Substitutions in a nanobody against UDP-N-acetylglucosamine kinase

The target was UDP-N-acetylglucosamine kinase from the Parcubacteria group.

Target sequence: MKTFILVMDGMSGAGKTTVTKLLLDKLPRTAHIGMDRIKKFISDFERGTIDNAIAREVTAVMARKYLDLGLSIIVDQPFKADDEVTAYNRMALDCAVPCYKFQLYADPDIALQRVIERTKANHGDLTEERAKRNISLFKPRADLGFEMIDTTDLKPEMAAKKILEKISHE

Starting nanobody, numbered sequentially along its chain: EVQLVESGGGLVQAGESLRLSCAASGSDSLFILMGWYRQPPGKQREGVAAISLNGVIEYAESVKGRFAISKANAKNTVYLQMNSLRPEDTAVYYCKVTQLLLDYWGQGTQVTVSS

Predicted starting complex, target first:
Amino acid sequence: MKTFILVMDGMSGAGKTTVTKLLLDKLPRTAHIGMDRIKKFISDFERGTIDNAIAREVTAVMARKYLDLGLSIIVDQPFKADDEVTAYNRMALDCAVPCYKFQLYADPDIALQRVIERTKANHGDLTEERAKRNISLFKPRADLGFEMIDTTDLKPEMAAKKILEKISHE
Amino acid sequence: EVQLVESGGGLVQAGESLRLSCAASGSDSLFILMGWYRQPPGKQREGVAAISLNGVIEYAESVKGRFAISKANAKNTVYLQMNSLRPEDTAVYYCKVTQLLLDYWGQGTQVTVSS
């Protein structure tokens, strides 16, 4: 399997976490990274522009280091700005590896129901109003080269299969 | 795409002041480093001043006490206040910003200090 960058973005409730886990179970030598984990390493983390910038910068350094050490990466985080896509496209070019980009989305009502059910199952405290807001913030970015996957009626295993077929040499 | 727009250069007499400005557009994120470099006539480009994401400032020894760097995060803009200018400060001044392992450079603005 050729070393690669895989960018995973998506609407809250579209199944990104489940699909990513399925991918990691089948992909050898692949590191799973993203800014949300980096935020937990900051003792006095504050929501806002500075700490978000720090988390994005450290994630990019980790991504590059894993590639230099011969591992593939899945970068699992929201990609809201064109400059983030530009940075990972440049990293892929510099490392001579392909960069695959996917966004998962679903019908907002279905996505909301999935988020509510997941939150209950995990004993989370995410409110329905916050979940609706998170879903409404999703912006499809095919214009930046993201391949869109509609998961409204597509099982996570089938979404993972589509992604695996794209990144495999067969 | 990140784009830098520099302003504030010009011709001044020794002892006068100038303020350079560099506004970054095309990014919703802050830069981990913003700074100023200069290239004197016939010489290599050299660092002048830099300010980090958390506000840590560094200056070249030749400008300490005369130049002051600052930034406005809300505008993604970095400034260089240049006081007590000397003829040897004559150079093209370049803005540089760093984000996500990439460096971006401004087009340069000429500063000429006559004796």

All structures and changes in binding described here were computed, not measured.

The first mutant put I32->K in CDR1 and L53->R in CDR2 of the binder: predicted binding fell relative to the incumbent, the best design so far and here the starting one. I32 had rested against target E57, and L53 against target I50. A lysine might be expected to pair with glutamate, but the mutant could not be placed reliably on the target, so no such pairing could be confirmed.

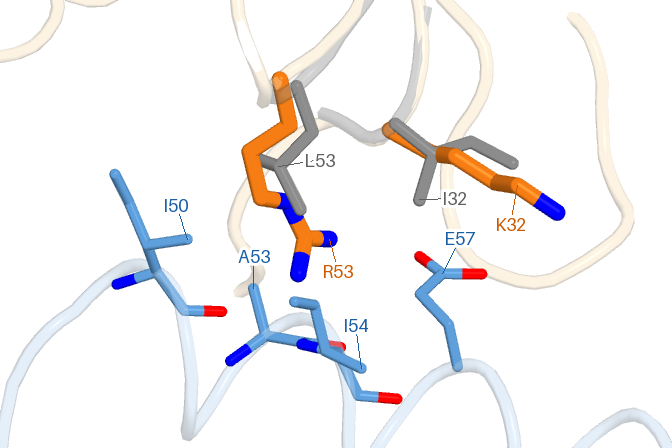
L53->R and I32->K, overlaid on the earlier pose near target I50, A53, I54 and E57, with old side chains gray, new ones orange and target residues blue. These views use one predicted model apiece and draw its polar contacts as dashes; a bond that most other predictions lack is treated as absent in the text.

With N54->S in CDR2 and L100->G in CDR3, the binder was predicted to grip the target worse. N54 had only grazed target I50 and I54, whereas L100 had lain against target R56, E57, E84 and A87, its backbone hydrogen-bonded to E57. No dependable pose emerged. Removing so well-embedded a side chain was the likelier cause, although the serine was not tested alone.

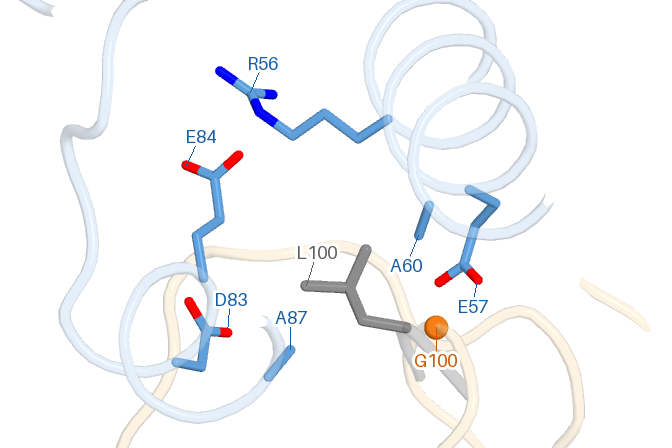
L100->G, overlaid on the earlier pose among target R56, E57, E84 and A87.

Following L53->A and N54->I, the binder was expected to hold the target less tightly. These substitutions shortened the side chain touching target I50 and made its neighbor hydrophobic. The pose was uncertain, leaving no evidence that the isoleucine could replace the leucine's packing.

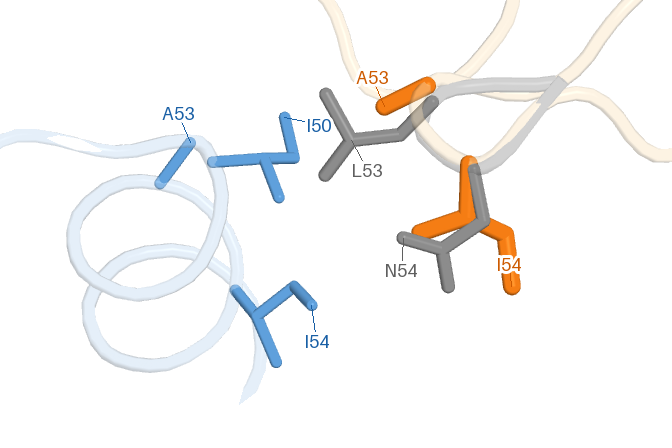
L53->A and N54->I beside target I50, A53 and I54.

L100->I alone lowered predicted binding and left the binder without a convincing pose. Isoleucine matches leucine in size and is similarly hydrophobic, but it branches closer to the backbone. The site between target R56, E57, E84 and A87 therefore seemed sensitive to shape.

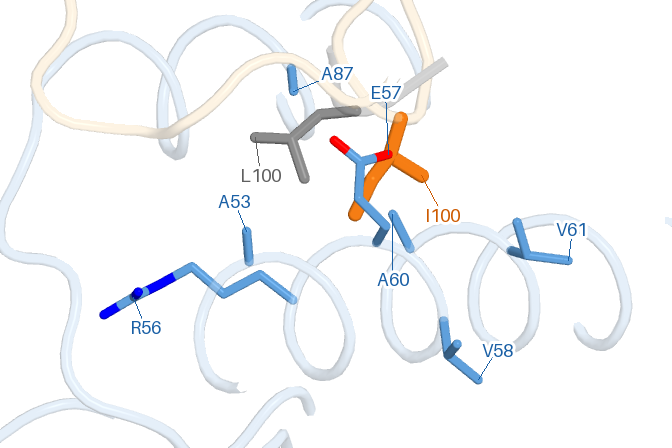
L100->I, overlaid on the earlier pose among target R56, E57, A60 and A87.

With L30->I in CDR1 and L101->F in CDR3, the modelled grip was weaker than the incumbent's. L30 had contacted target T49 and I50, while L101 had sat against target A60, V61 and R64. No trustworthy placement was found. The ring may have been too bulky, or the altered branching at position 30 may have fitted poorly.

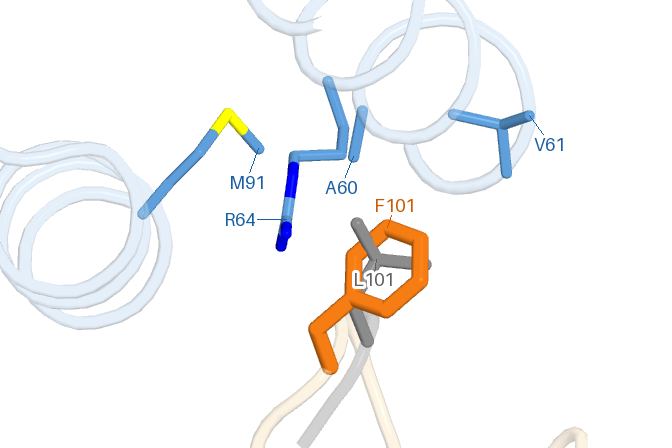
L101->F beside target A60, V61, R64 and M91.

Following L30->I and L101->G, the binder was predicted to bind less tightly, again with an unresolved pose. Glycine removed the side chain that had covered target A60 and V61, a plausible cost. Because this mutant and the previous one shared L30->I, however, neither isolated the role of position 101.

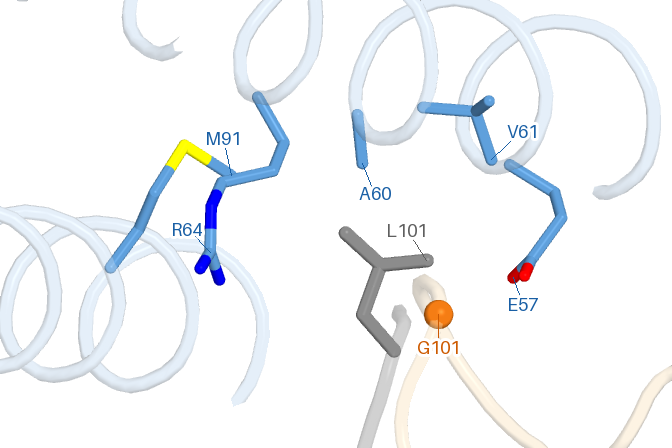
L101->G beside target A60, V61, R64 and M91.

The next mutant combined L53->R, N54->L and L100->Y: computed binding went down. It placed a charge where leucine had met target I50, a hydrophobic residue next door, and a large ring in the seemingly shape-sensitive site by target E57. Without a credible pose, these effects could not be separated.

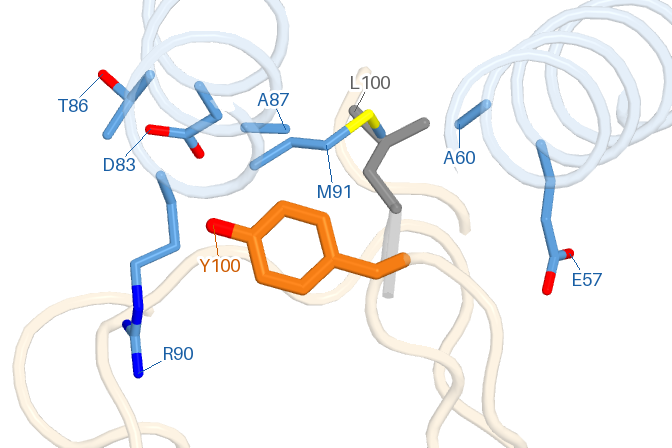
L100->Y near target E57, A60, D83 and A87.

With Q99->R in CDR3, the binder was predicted to grip better, and this mutant became the incumbent. The glutamine had only brushed target E57 and D83. The arginine lay against D83 and formed salt bridges with D83 and E84, while binder L53 gained contact with target A53. A long, positive side chain apparently suited this acidic patch.

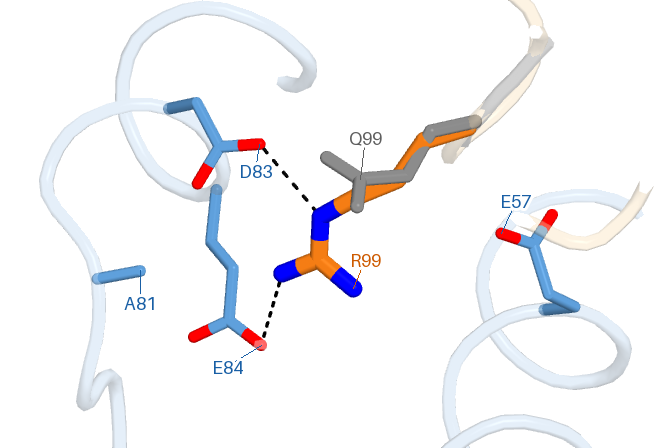
Q99->R among target E57, A81, D83 and E84.

Following I32->A, the binder was expected to bind more tightly, and the substitution was carried forward. Alanine touched target E57 just as isoleucine had, so the contacts did not explain the gain. Less hydrophobic bulk beside a charged residue may have helped.

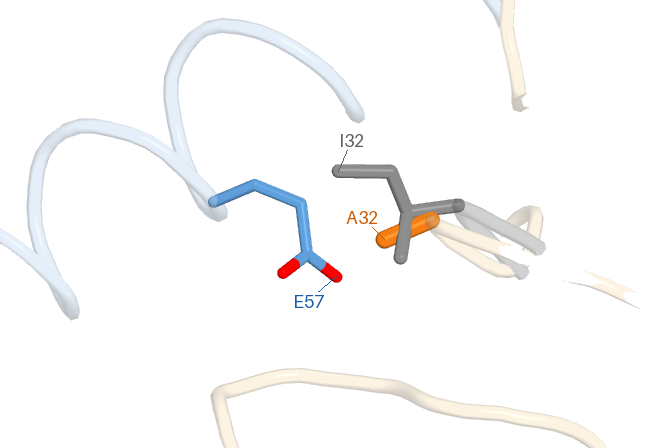
I32->A beside target E57.

Y104->F in CDR3 left predicted binding about level with the incumbent's, and it was not kept. The tyrosine had made only glancing contact with target D83, and the phenylalanine had no persistent partner. The hydroxyl seemed to contribute little.

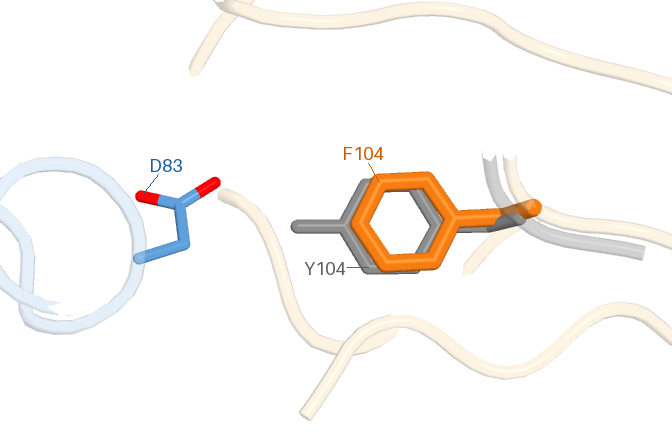
Y104->F near target D83.

With L101->I and L102->Y in CDR3, the modelled grip improved, giving a new incumbent. I101 retained target A60, V61 and R64 and also reached M91. Y102 kept the leucine's contacts with target A87 and R90, and added hydrogen bonds to D94 and the backbone of M91. Tyrosine can offer both a packing surface and a polar tip, which plausibly suited this spot, though neither substitution was tested alone. Binder R99 meanwhile gained a salt bridge to target E57 and stopped packing against D83, while keeping its charge pairing there.

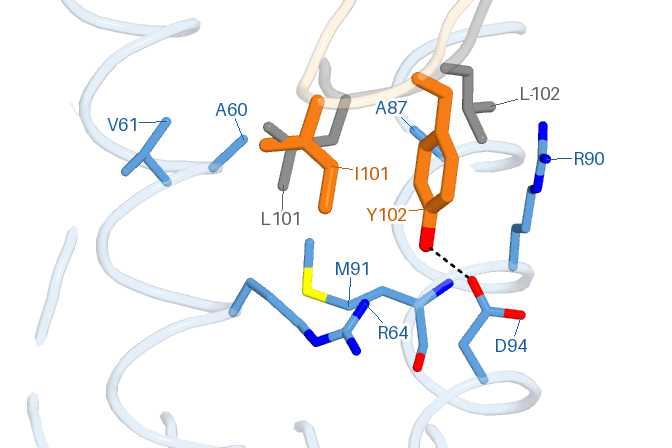
L101->I and L102->Y against target A60, V61, R64, A87, R90, M91 and D94.

Following S27->T in CDR1, L53->Y and R99->D, the binder was predicted to bind far less tightly, and no reliable pose remained. S27 had hydrogen-bonded to target D83, and L53 had by then covered target I50, A53 and I54. R99 had bridged to target E57 and D83, so an aspartate there would face like charges. That repulsion was a likely contributor, but the other substitutions could also have mattered.

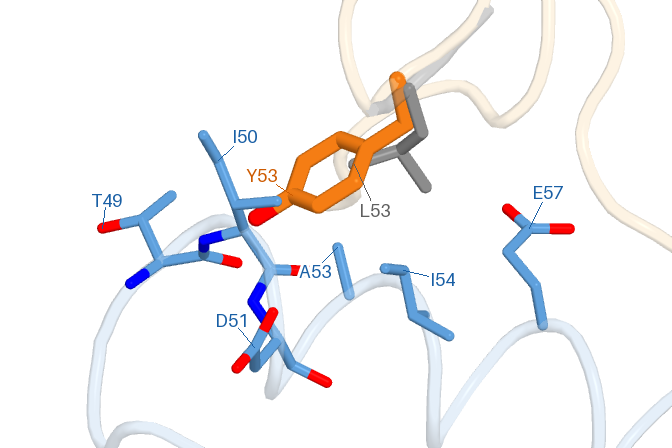
L53->Y, overlaid on the earlier pose near target I50, A53, I54 and E57.

Another mutant carried L53->M, I101->L and Y102->D: predicted binding dropped sharply. M53 touched target A53, I54 and E57 but no longer I50, and L101 fell short of target M91. D102 formed a salt bridge with target R90, yet the tyrosine's packing and hydrogen bonds were gone, as was the bridge from binder R99 to target E57. One new charge pair evidently did not offset these combined losses.

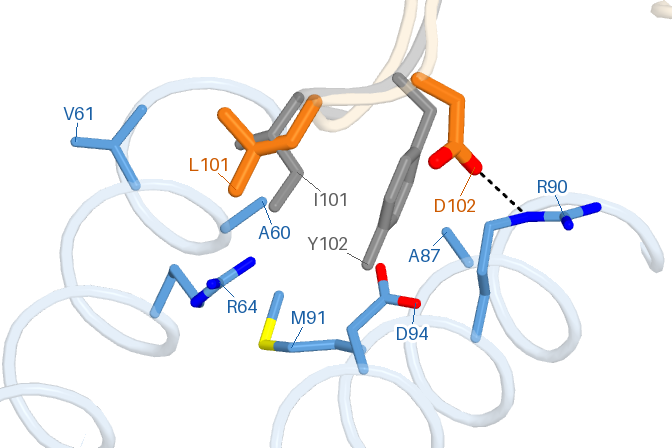
I101->L and Y102->D against target A60, V61, R64, A87, R90, M91 and D94.

With N54->F, the binder was expected to grip worse than the incumbent. The ring settled against target I50 and I54, which the asparagine had scarcely reached. That looked like a good hydrophobic match, and the contacts gave no reason for the decline.

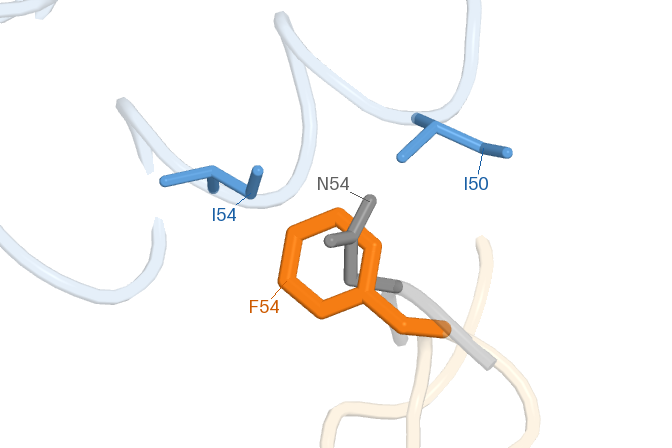
N54->F beside target I50 and I54.

Following S29->G and L33->R in CDR1 and T98->E in CDR3, the binder was predicted to bind more tightly, and all three entered the incumbent. Position 29 lost its faint contact with target A53, position 33 had no lasting target contact before or after, and position 98 still only skimmed target E57. Binder R99 even lost its bridge to E57. The contacts did not account for the gain, which may have arisen within the binder's own loops.

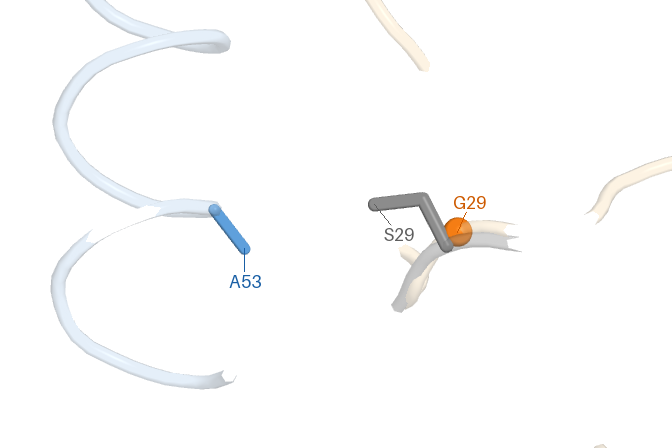
S29->G near target A53.

L100->Q, Y102->A and Y104->V together brought a large fall in computed binding and no well-defined pose. Y104 had been marginal, just touching target R90. The other two substitutions made the embedded leucine polar and removed the ring that had reached target M91 and D94, so they probably explained more of the loss.

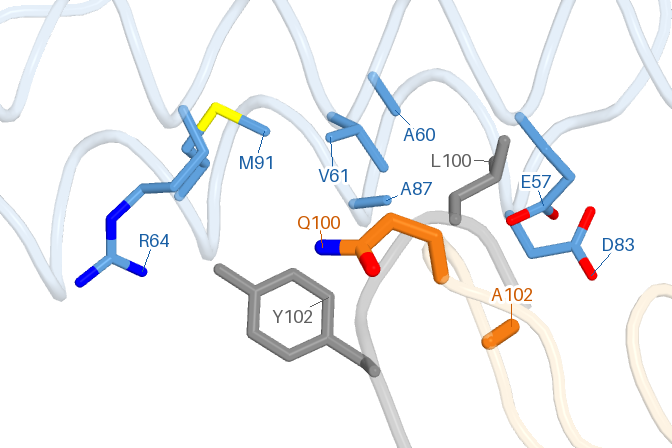
L100->Q and Y102->A near target E57, A60, A87 and M91.

The best design overall thus carried S29->G, I32->A, L33->R, T98->E, Q99->R, L101->I and L102->Y. It was predicted to bind far better than the starting nanobody, with moderate confidence in the modelled interface.

Final sequence: EVQLVESGGGLVQAGESLRLSCAASGSDGLFARMGWYRQPPGKQREGVAAISLNGVIEYAESVKGRFAISKANAKNTVYLQMNSLRPEDTAVYYCKVERLIYDYWGQGTQVTVSS

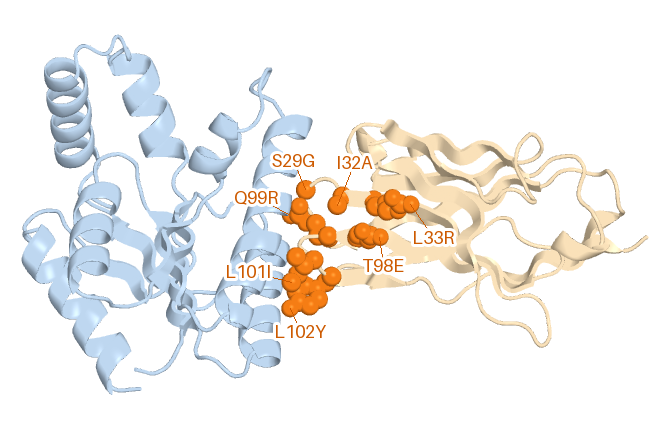
The whole final complex, with the target pale blue, the binder pale orange and side chains that differ from the start as orange spheres.

The predictions favored a binder whose CDR3 carried most of the interface on a largely helical face of the target. They preferred arginine at binder position 99, paired with target D83, and leucine at 100, seated among target R56, E57, A60, E84 and A87. As a pair, they preferred isoleucine at 101, against target A60, V61, R64 and M91, and tyrosine at 102, lying on target A87 and R90 and hydrogen-bonding to M91 and D94. Around this core, binder S27 hydrogen-bonded to target D83, a small residue at 32 suited target E57, and binder L30 and L53 together covered target T49, I50, A53 and I54.

The predictions argued against replacing binder L100, even with isoleucine, and against phenylalanine at 54 despite its added contact. Mutants with aspartate at 99, aspartate or alanine at 102, or replacements for L30 or L53 also fared worse, though always with other substitutions present, so those warnings were less certain.